User: The target is a PII-like signaling protein from Ruminococcus: MFCRLYMHTSLSREGVLAILEKHFGKAKKLGLSVCSFGRFDIMIRKNNEFHAEKLRMYPDGFLYYELTAEVEIYKDIVPTMNEISKALWSAGIPTVISCDKEEELNRYIMGL

The starting antibody Fv, numbered sequentially along each chain, is: VH: EVTLKESGPALVKPTQTLTLTCTFSGFSLDIIGSIVGWIRQPPGKALEWLANIHDSDYKSYNPSLKNRLTISKDTSKNQVVLTMTNMDPVDTATYYCARIEGSSVSVWGQGTMVTVSS VL: DIQMTQSPSSLSASVGDRVTITCLASEDNDVPVAWYQQKPGKAPKLLIYATSSLESGVPSRFSGSGSGTDYTLTISSLQPEDFATYYCQQRLFSRLTFGGGTKVEIK

Predicted starting complex, target first:
């Protein structure tokens, strides 16, 4: 399952990666941009749409958060997504997850 | 040694469904991280990736074709099956089964030519 | 969506020439590139993986390099058996994207 994360944080991409490594173990780098944790691959980027004032807007303020990530989950899709979200929220990083799968699947994930 | 072999019809009529079977040996899809995929090549044209299936039963499809493709596996038979609906003459191609390791295709099947014509 | 633009689409060269084939990725993801050789009527064969690593049994005259968006395959001294079409490829997440191919003809 392919998902996009929006992360509200002042941490660097490396800082967010370190949080994930603490929870999921050391990632394998697949070049400079993509990190593999086995169960999922993640690419963390600065958000080109970042806006310090618009990020407070409701309901779409999350589109303007400081960092984004693209994630593909290969195994235990719902549990893995929940673990990613929990790891980031526990580190004080408000995170919104948007999955680019079929609308019915997106509804299922959001209904957890 | 790793081998993959494609089997299926050589001729399909427009609108019909194509079913291709890949039978492989020298590895198992039960092994964590194993990936088998399908790639096609129209005569005289470039390679086009179609689909992958993982050991976890995770499936991925070429976005331009995903509504027409279904991939499945039978690990006990060392088989992967590709189904492609609503075939058209532009789908005439050689279809390859492939073992994907890391970021690349490590082993290719010999390919099977599928002609779509009335 | 990654697109791989391969150039030239064809070339003619003499035995012993140095040949360079270029592959441009549409995005700067710095993702590893693979290179394949395909002879007429045959399946492709892996030459280079992880941008610069030679596959076992591949002659040392083949080399790969690059980073960012720009990747190259080099044949240091072209041999008659190198007449083929060459493809670059990236994998981003589970998806594979191939270049358009470069046909190398011996002059």
């Amino acid at each position: 399952m392919f998902c996009r994360l929006y992360m509200h944080t002042s941490l660097s991409r490396e800082g967010v990666l370190a949080i994930l490594e603490k929870h999921f173990g050391k990632a394998k780098k697949l070049g400079l941009s993509v990190c593999s944790f086995g169960r999922f691959d993640i690419m963390i980027r600065k958000n080109n749409e970042f806006h310090a004032e618009k990020l407070r807007m409701y309901p779409d303020g999350f589109l303007y958060y400081e960092l984004t990530a693209e994630v593909e989950i290969y195994k235990d899709i719902v549990p893995t997504m929940n673990e990613i979200s929990k790891a980031l929220w526990s580190a004080g990083i408000p995170t919104v997850i948007s999955c680019d799968k079929e609308e019915e699947l997106n509804r299922y994930i959001m209904g957890l | 040694e790793v081998t993959l072999k494609e089997s299926g019809p050589a001729l399909v009529k427009p609108t019909q469904t194509l079913t291709l079977t890949c039978t492989f040996s020298g590895f198992s899809l039960d092994i964590i991280g194993s990936i088998v995929g399908w790639i096609r090549q129209p005569p005289g044209k470039a390679l086009e990736w179609l689909a992958n299936i993982h050991d976890s039963d995770y499936k991925s499809y070429n976005p331009s074709l995903k509504n027409r493709l279904t991939i499945s596996k039978d690990t006990s038979k060392n088989q992967v099956v590709l189904t492609m609906t609503n075939m058209d003459p532009v789908d005439t191609a050689t279809y390859y089964c492939a073992r994907i390791e890391g970021s690349s295709v490590s082993v290719w099947g010999q390919g099977t030519m599928v002609t779509v014509s009335s | 969506d990654i697109q791989m633009t391969q150039s030239p689409s064809s070339l003619s060269a003499s035995v012993g020439d140095r040949v360079t084939i270029t592959c441009l990725a549409s995005e700067d993801n710095d993702v590893p590139v693979a290179w394949y050789q395909q002879k007429p009527g045959k399946a492709p064969k892996l030459l280079i993986y992880a941008t610069s690593s030679l596959e076992s049994g591949v002659p040392s005259r083949f080399s790969g390099s690059g980073s960012g968006t720009d990747y190259t395959l080099t044949i240091s001294s072209l041999q008659p058996e190198d007449f083929a079409t060459y493809y670059c490829q990236q994998r981003l997440f589970s998806r594979l994207t191939f270049g358009g191919g470069t046909k190398v003809e011996i002059k």

Reply: All structures and outcomes here come from computation, not from experiment.

User: What does VL phenylalanine 93 to tyrosine do?

Reply: It is predicted to be deleterious. In CDR-L3, Phe93 nestles against the target's Phe2 and two strands, Asp41 to Met43 and Glu70 to Glu72. Tyrosine yields no reliable pose, perhaps because the site cannot accommodate its hydroxyl. The starting design remains the template.

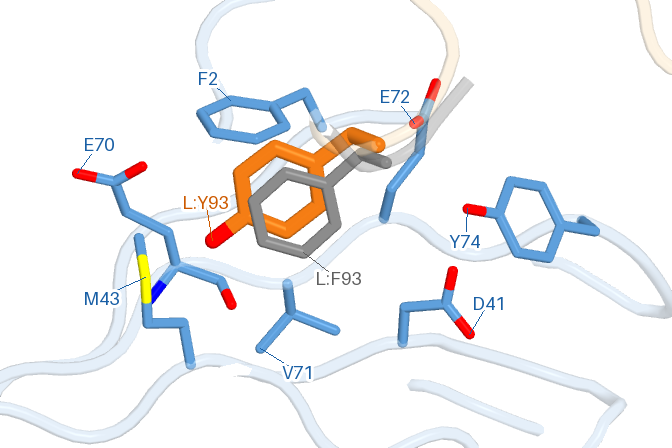
VL phenylalanine 93 (gray) to tyrosine (orange), overlaid on the template's pose, with target residues including Phe2, Met43 and Glu72 in blue. Only one of the repeated predictions is pictured each time, with dashes for its possible hydrogen bonds; a bond that most other predictions lack is treated as absent in the text.

User: And VL phenylalanine 93 to lysine?

Reply: This candidate underperforms in silico and is dropped. It cannot be placed with confidence. Although target Asp41, Glu70 and Glu72 are acidic, a flexible cation apparently cannot replace the ring's packing.

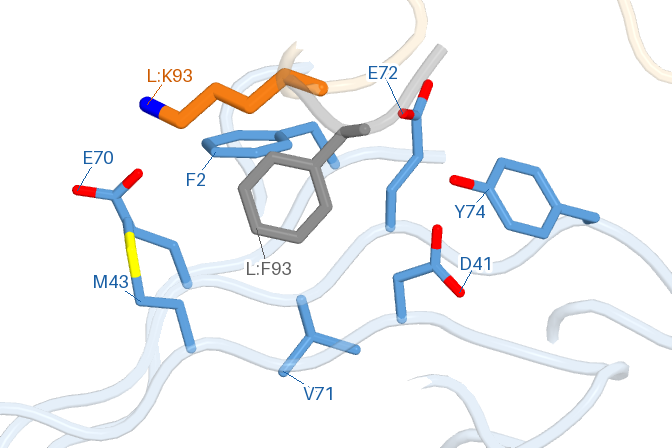
VL phenylalanine 93 to lysine, overlaid on the template's pose near target Asp41, Glu70 and Glu72.

User: What about VL asparagine 29 to tyrosine?

Reply: The modelled interface improves, making this the template. This CDR-L1 residue keeps its backbone hydrogen bond to target Ser33 and trades a hydrogen bond to Arg45 for packing against Met43 and Arg45, whose long side chains can suit a ring. Nearby, VL Asp30 gains a backbone hydrogen bond with target Leu32, and VL Val31 settles against target Val34.

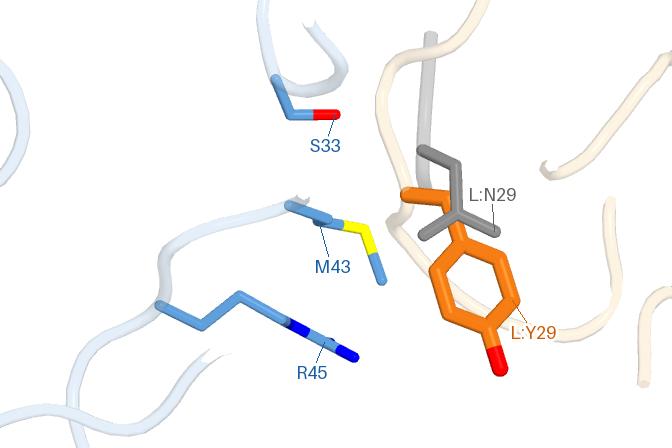
VL asparagine 29 to tyrosine, with target Ser33, Met43 and Arg45.

User: How do VL aspartate 30 to phenylalanine and VL phenylalanine 93 to glutamate fare?

Reply: They bring a large predicted loss, so the template stands. Asp30 lay against target Leu32, but this candidate has no dependable pose. Glutamate at 93 may be repelled by the target's acidic residues, though neither mutation is isolated.

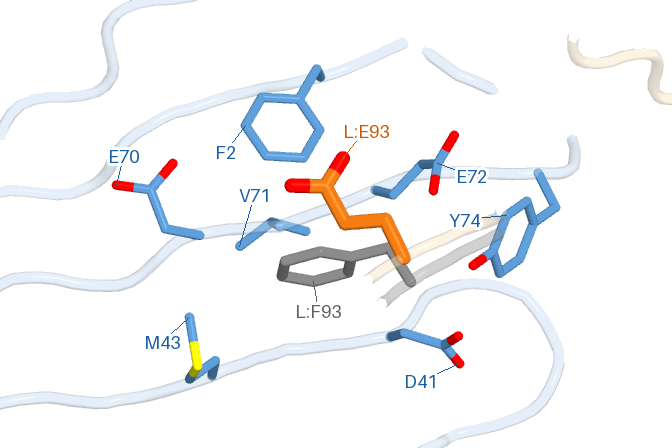
VL phenylalanine 93 to glutamate, overlaid on the template's pose near target Asp41, Glu70 and Glu72.

User: What about VH histidine 54 to tryptophan with VH glycine 102 to aspartate?

Reply: The pair is expected to enhance affinity and joins the template. In CDR-H2, Trp54 rests on target Tyr74, as histidine did. In CDR-H3, Asp102 forms a salt bridge with target Lys28, where glycine made no lasting contact. The broader ring, the charge pairing or both could be responsible.

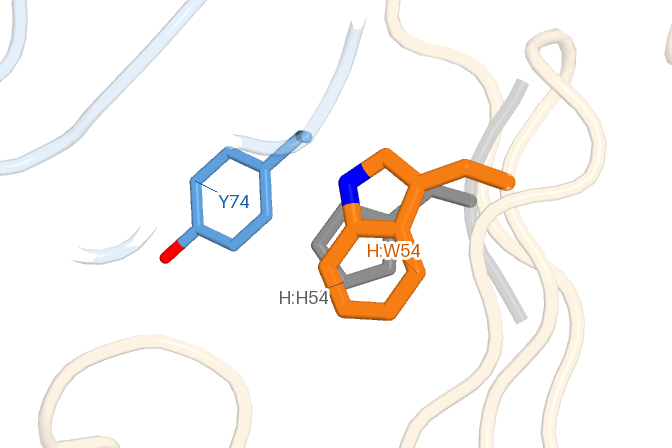
VH histidine 54 to tryptophan, beside target Tyr74.

User: And VL phenylalanine 93 to tryptophan with VL serine 94 to histidine?

Reply: The modelled interface deteriorates sharply, and neither is kept. Ser94 hydrogen-bonded to target Glu72 through both backbone and side chain, next to the Phe93 site. No trustworthy pose emerges, possibly because two larger side chains crowd this patch.

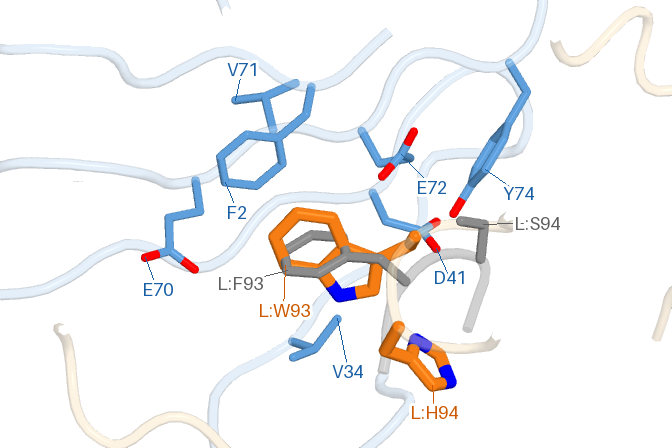
VL phenylalanine 93 to tryptophan and serine 94 to histidine, with target Phe2, Asp41 and Glu72.

User: What follows from VH tryptophan 54 to methionine and VH aspartate 102 to glutamate?

Reply: A predicted gain, and a new template. Met54 still lies against target Tyr74, and the longer Glu102 still pairs with target Lys28. VL Tyr29 gains a backbone hydrogen bond with target Leu32, while VL Pro32 loses its packing against target Leu30 and VL Arg91 loses a salt bridge to target Asp41. These mixed shifts do not clearly explain the gain.

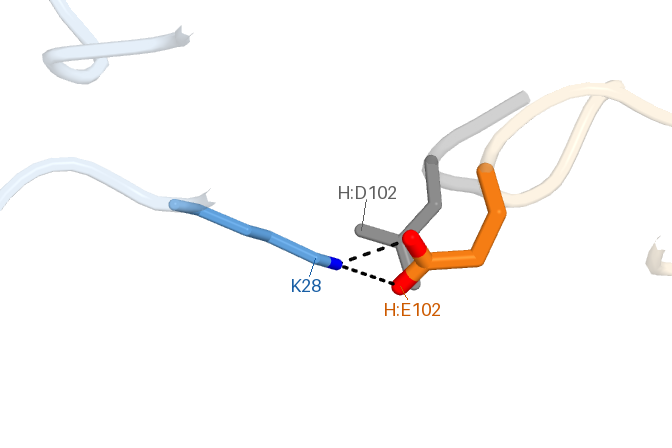
VH aspartate 102 to glutamate, beside target Lys28.

User: How about VH tyrosine 58 to phenylalanine with VL tyrosine 29 to leucine?

Reply: This is expected to reduce affinity, so both tyrosines stay. In CDR-H2, Phe58 contacts target Glu72, Ile73 and Tyr74 but lacks tyrosine's hydrogen bonds to Glu72 and the Met1 backbone. Leu29 preserves the contacts of Tyr29, making the missing VH hydroxyl a plausible but unproven cause.

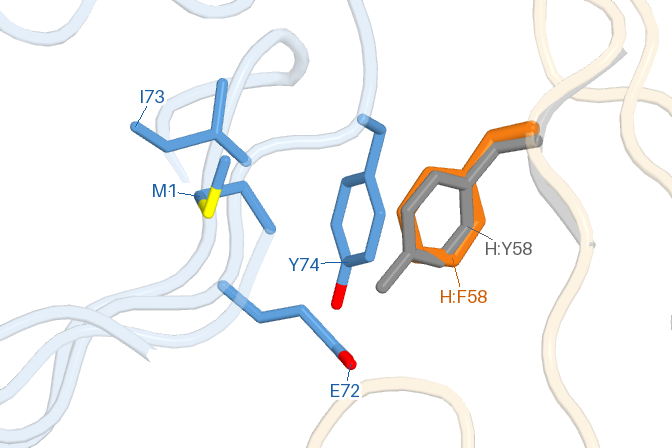
VH tyrosine 58 to phenylalanine, with target Met1, Glu72, Ile73 and Tyr74.

User: And VL aspartate 30 to tyrosine with VL phenylalanine 93 to methionine?

Reply: The candidate underperforms badly in silico and is set aside. Met93 retains most of the ring's contacts but misses target Phe2. Tyr30 still meets target Leu32 and gains a backbone hydrogen bond to it, while VL Tyr29 loses its own. Either the lost ring or the altered CDR-L1 could be costly.

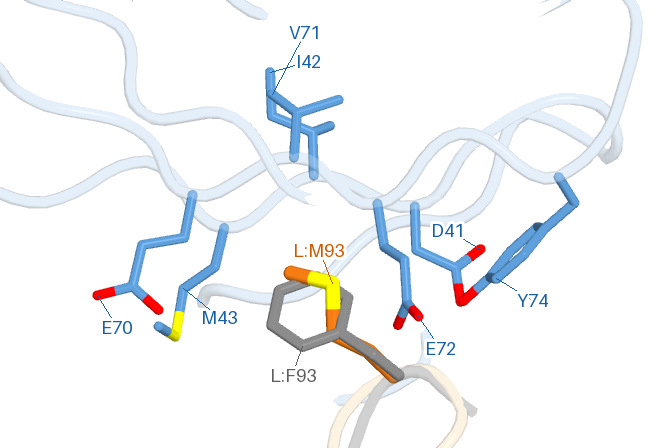
VL phenylalanine 93 to methionine, with target Asp41, Met43, Glu70 and Glu72.

User: What does VH methionine 54 to isoleucine do?

Reply: It gives a predicted loss, and Met54 stays. Both side chains lean on target Tyr74, so the contacts offer no explanation. Isoleucine's branching near the backbone may fit less comfortably.

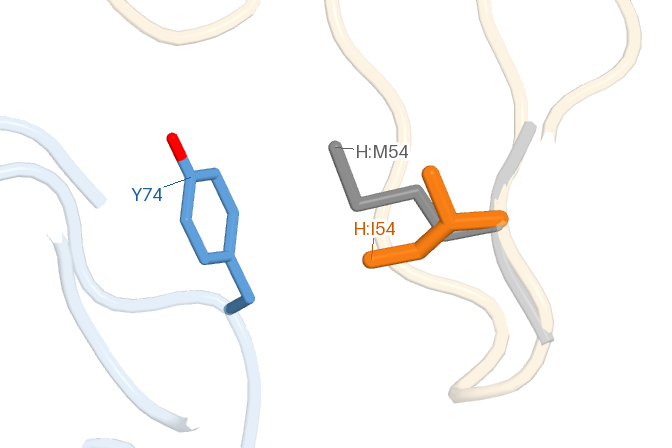
VH methionine 54 to isoleucine, beside target Tyr74.

User: What about VL tyrosine 29 to glutamate with VL phenylalanine 93 to aspartate?

Reply: Together they are predicted to be strongly deleterious, leaving the template unchanged. Two rings that contacted target Met43 become acids, and the pose is uncertain. Lost packing and repulsion from target Asp41, Glu70 and Glu72 are likely contributors.

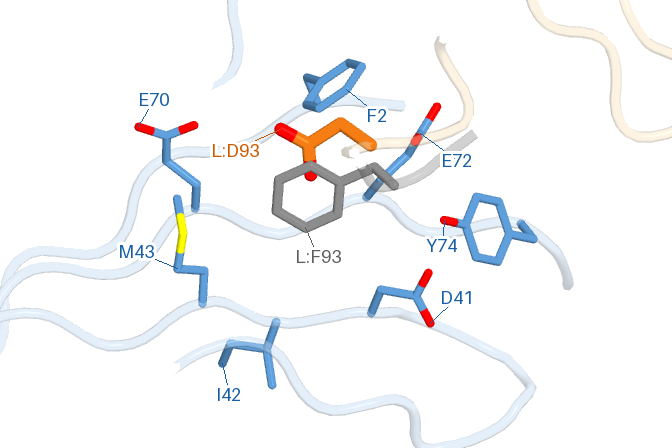
VL phenylalanine 93 to aspartate, overlaid on the template's pose near target Asp41, Met43, Glu70 and Glu72.

User: And VH serine 60 to asparagine with VL valine 31 to isoleucine?

Reply: The modelled interface deteriorates, so neither is adopted. VH residue 60 only grazes target Glu72 either way, and Ile31 loses valine's faint contacts with target Leu30, Gly31 and Val34. VL Tyr29 switches its backbone hydrogen bond from target Leu32 to Ser33 and regains Arg45, while VL Pro32 returns to target Leu30. CDR-L1 seems to shift, but the cause of the loss is unclear.

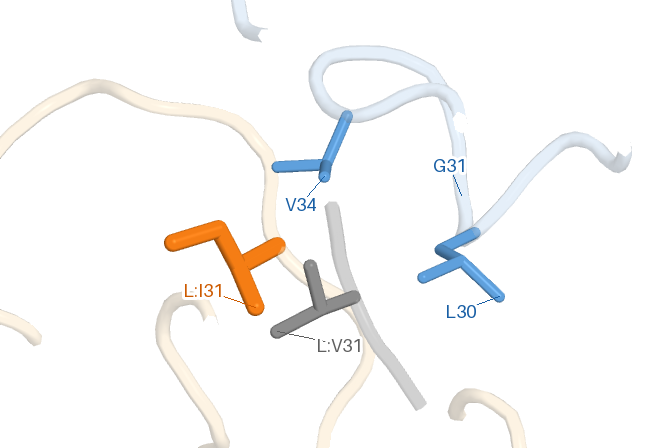
VL valine 31 to isoleucine, with target Leu30, Gly31 and Val34.

User: How do VH methionine 54 to histidine and VL tyrosine 29 to asparagine fare?

Reply: Restoring these starting residues underperforms in silico, and the template holds. His54 still meets target Tyr74. Asn29 hydrogen-bonds to target Arg45 but gives up the Met43 packing and the Leu32 backbone bond, which may account for part of the loss.

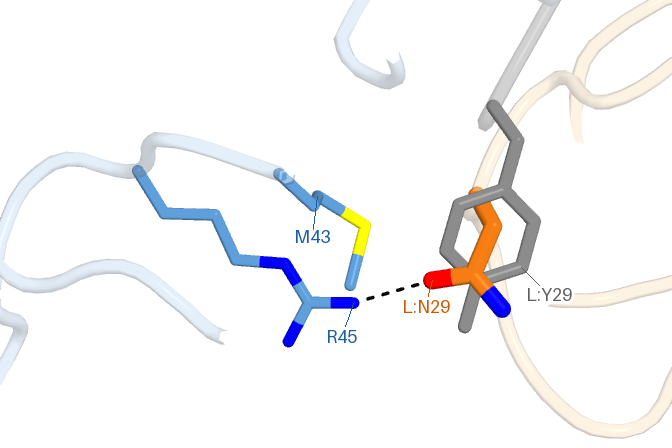
VL tyrosine 29 to asparagine, with target Met43 and Arg45.

User: What about VL tyrosine 29 to methionine with VL valine 31 to asparagine?

Reply: They are expected to reduce affinity greatly and are discarded. Met29 reaches target Met43 but loses the backbone bond to Leu32, and Asn31 merely brushes target Val34. VL Pro32 gains packing against target Leu30, while VL Phe93 loses target Ile42. A polar residue at 31 might unsettle the loop, though its effect is not isolated.

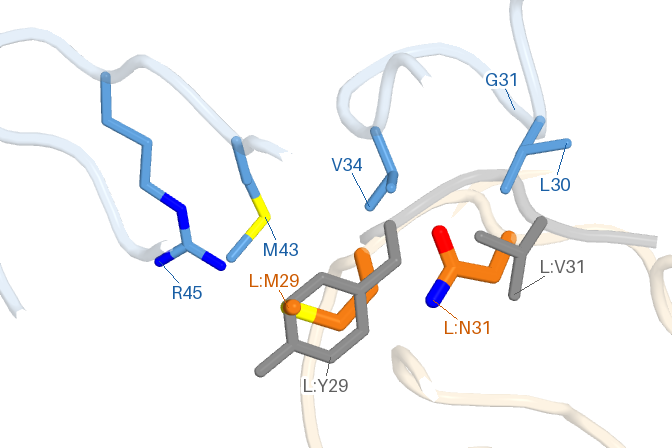
VL tyrosine 29 to methionine and valine 31 to asparagine, with target Leu30, Val34 and Met43.

User: And VH isoleucine 32 to glutamate with VL proline 32 to tyrosine?

Reply: This candidate outperforms the template in silico and replaces it. Where proline hardly reached target Leu30, VL Tyr32 lies along the loop of Lys29, Leu30 and Gly31 and forms a backbone hydrogen bond with Leu30. Unlike proline, it offers a backbone NH and a broad aromatic face. In CDR-H1, Glu32 skims target Arg39, where isoleucine had no stable contact.

VL Arg91 also regains its salt bridge to target Asp41, the backbone bond with target Leu32 passes from VL Tyr29 to Asp30, and VH Glu102 trades its salt bridge with target Lys28 for packing. The new loop contacts may help, but neither mutation can be credited alone.

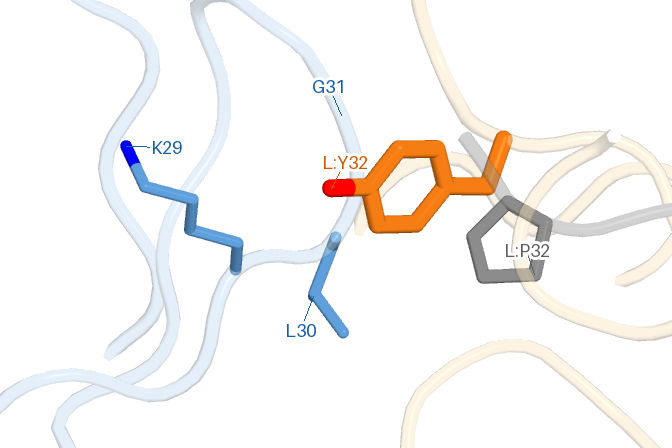
VL proline 32 to tyrosine, with target Lys29, Leu30 and Gly31.

User: What do VH glutamate 102 to glycine and VL tyrosine 29 to asparagine do?

Reply: They are predicted to be neutral, and the template is retained. Gly102 has only glancing contact with target Lys28 and Leu30, while Asn29 exchanges packing against target Met43 for a hydrogen bond to Arg45. These positions may matter less in this template, or the two effects may cancel.

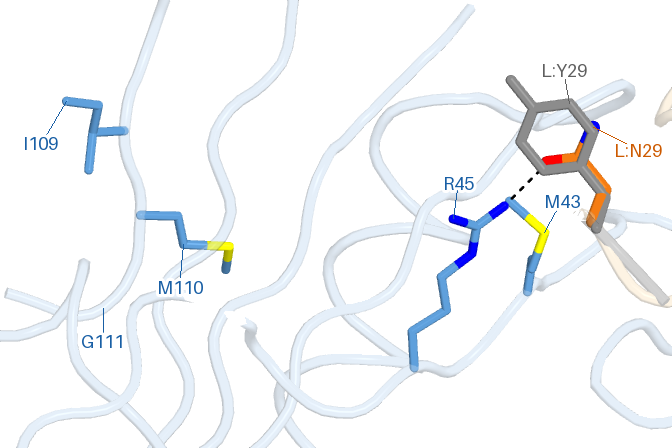
VL tyrosine 29 to asparagine, with target residues including Met43 and Arg45.

User: Which design comes out best overall?

Reply: The current template, which far outperforms the starting design in silico and has a confidently modelled interface. It carries VH Glu32, Met54 and Glu102 with VL Tyr29 and Tyr32: VH: EVTLKESGPALVKPTQTLTLTCTFSGFSLDIEGSIVGWIRQPPGKALEWLANIMDSDYKSYNPSLKNRLTISKDTSKNQVVLTMTNMDPVDTATYYCARIEESSVSVWGQGTMVTVSS VL: DIQMTQSPSSLSASVGDRVTITCLASEDYDVYVAWYQQKPGKAPKLLIYATSSLESGVPSRFSGSGSGTDYTLTISSLQPEDFATYYCQQRLFSRLTFGGGTKVEIK

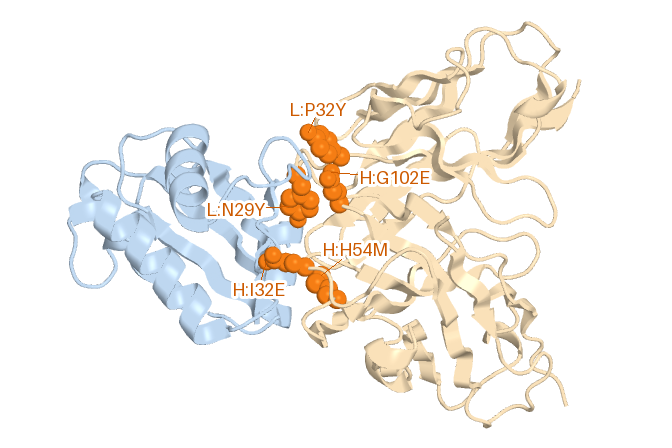
The final complex, with the target pale blue, the binder pale orange and side chains that differ from the start as orange spheres.

User: What does this target want from a binder?

Reply: The predictions favor phenylalanine at VL 93, against target Phe2 and the strands bearing Met43 and Glu72. Every candidate replacing it underperforms, whether with a charge, a larger ring or methionine, although only tyrosine and lysine appear as single mutations. Around target Glu72, they favor keeping the hydrogen-bonding hydroxyls of VH Tyr58 and VL Ser94, and on target Tyr74, methionine over isoleucine at VH 54.

In CDR-L1, they favor backbone hydrogen bonds to target Leu30 and Leu32, with tyrosine at VL 32 and valine kept at VL 31. Tyrosine at VL 29 and an acid at VH 102 near target Lys28 feature in earlier gains, but seem jointly dispensable in the final design. The changes to avoid are those accompanying the largest predicted losses: acids at VL 93, added bulk at VL 93 and 94, an aromatic at VL 30 combined with loss of Phe93, and replacing VL Tyr29 while making VL 31 polar.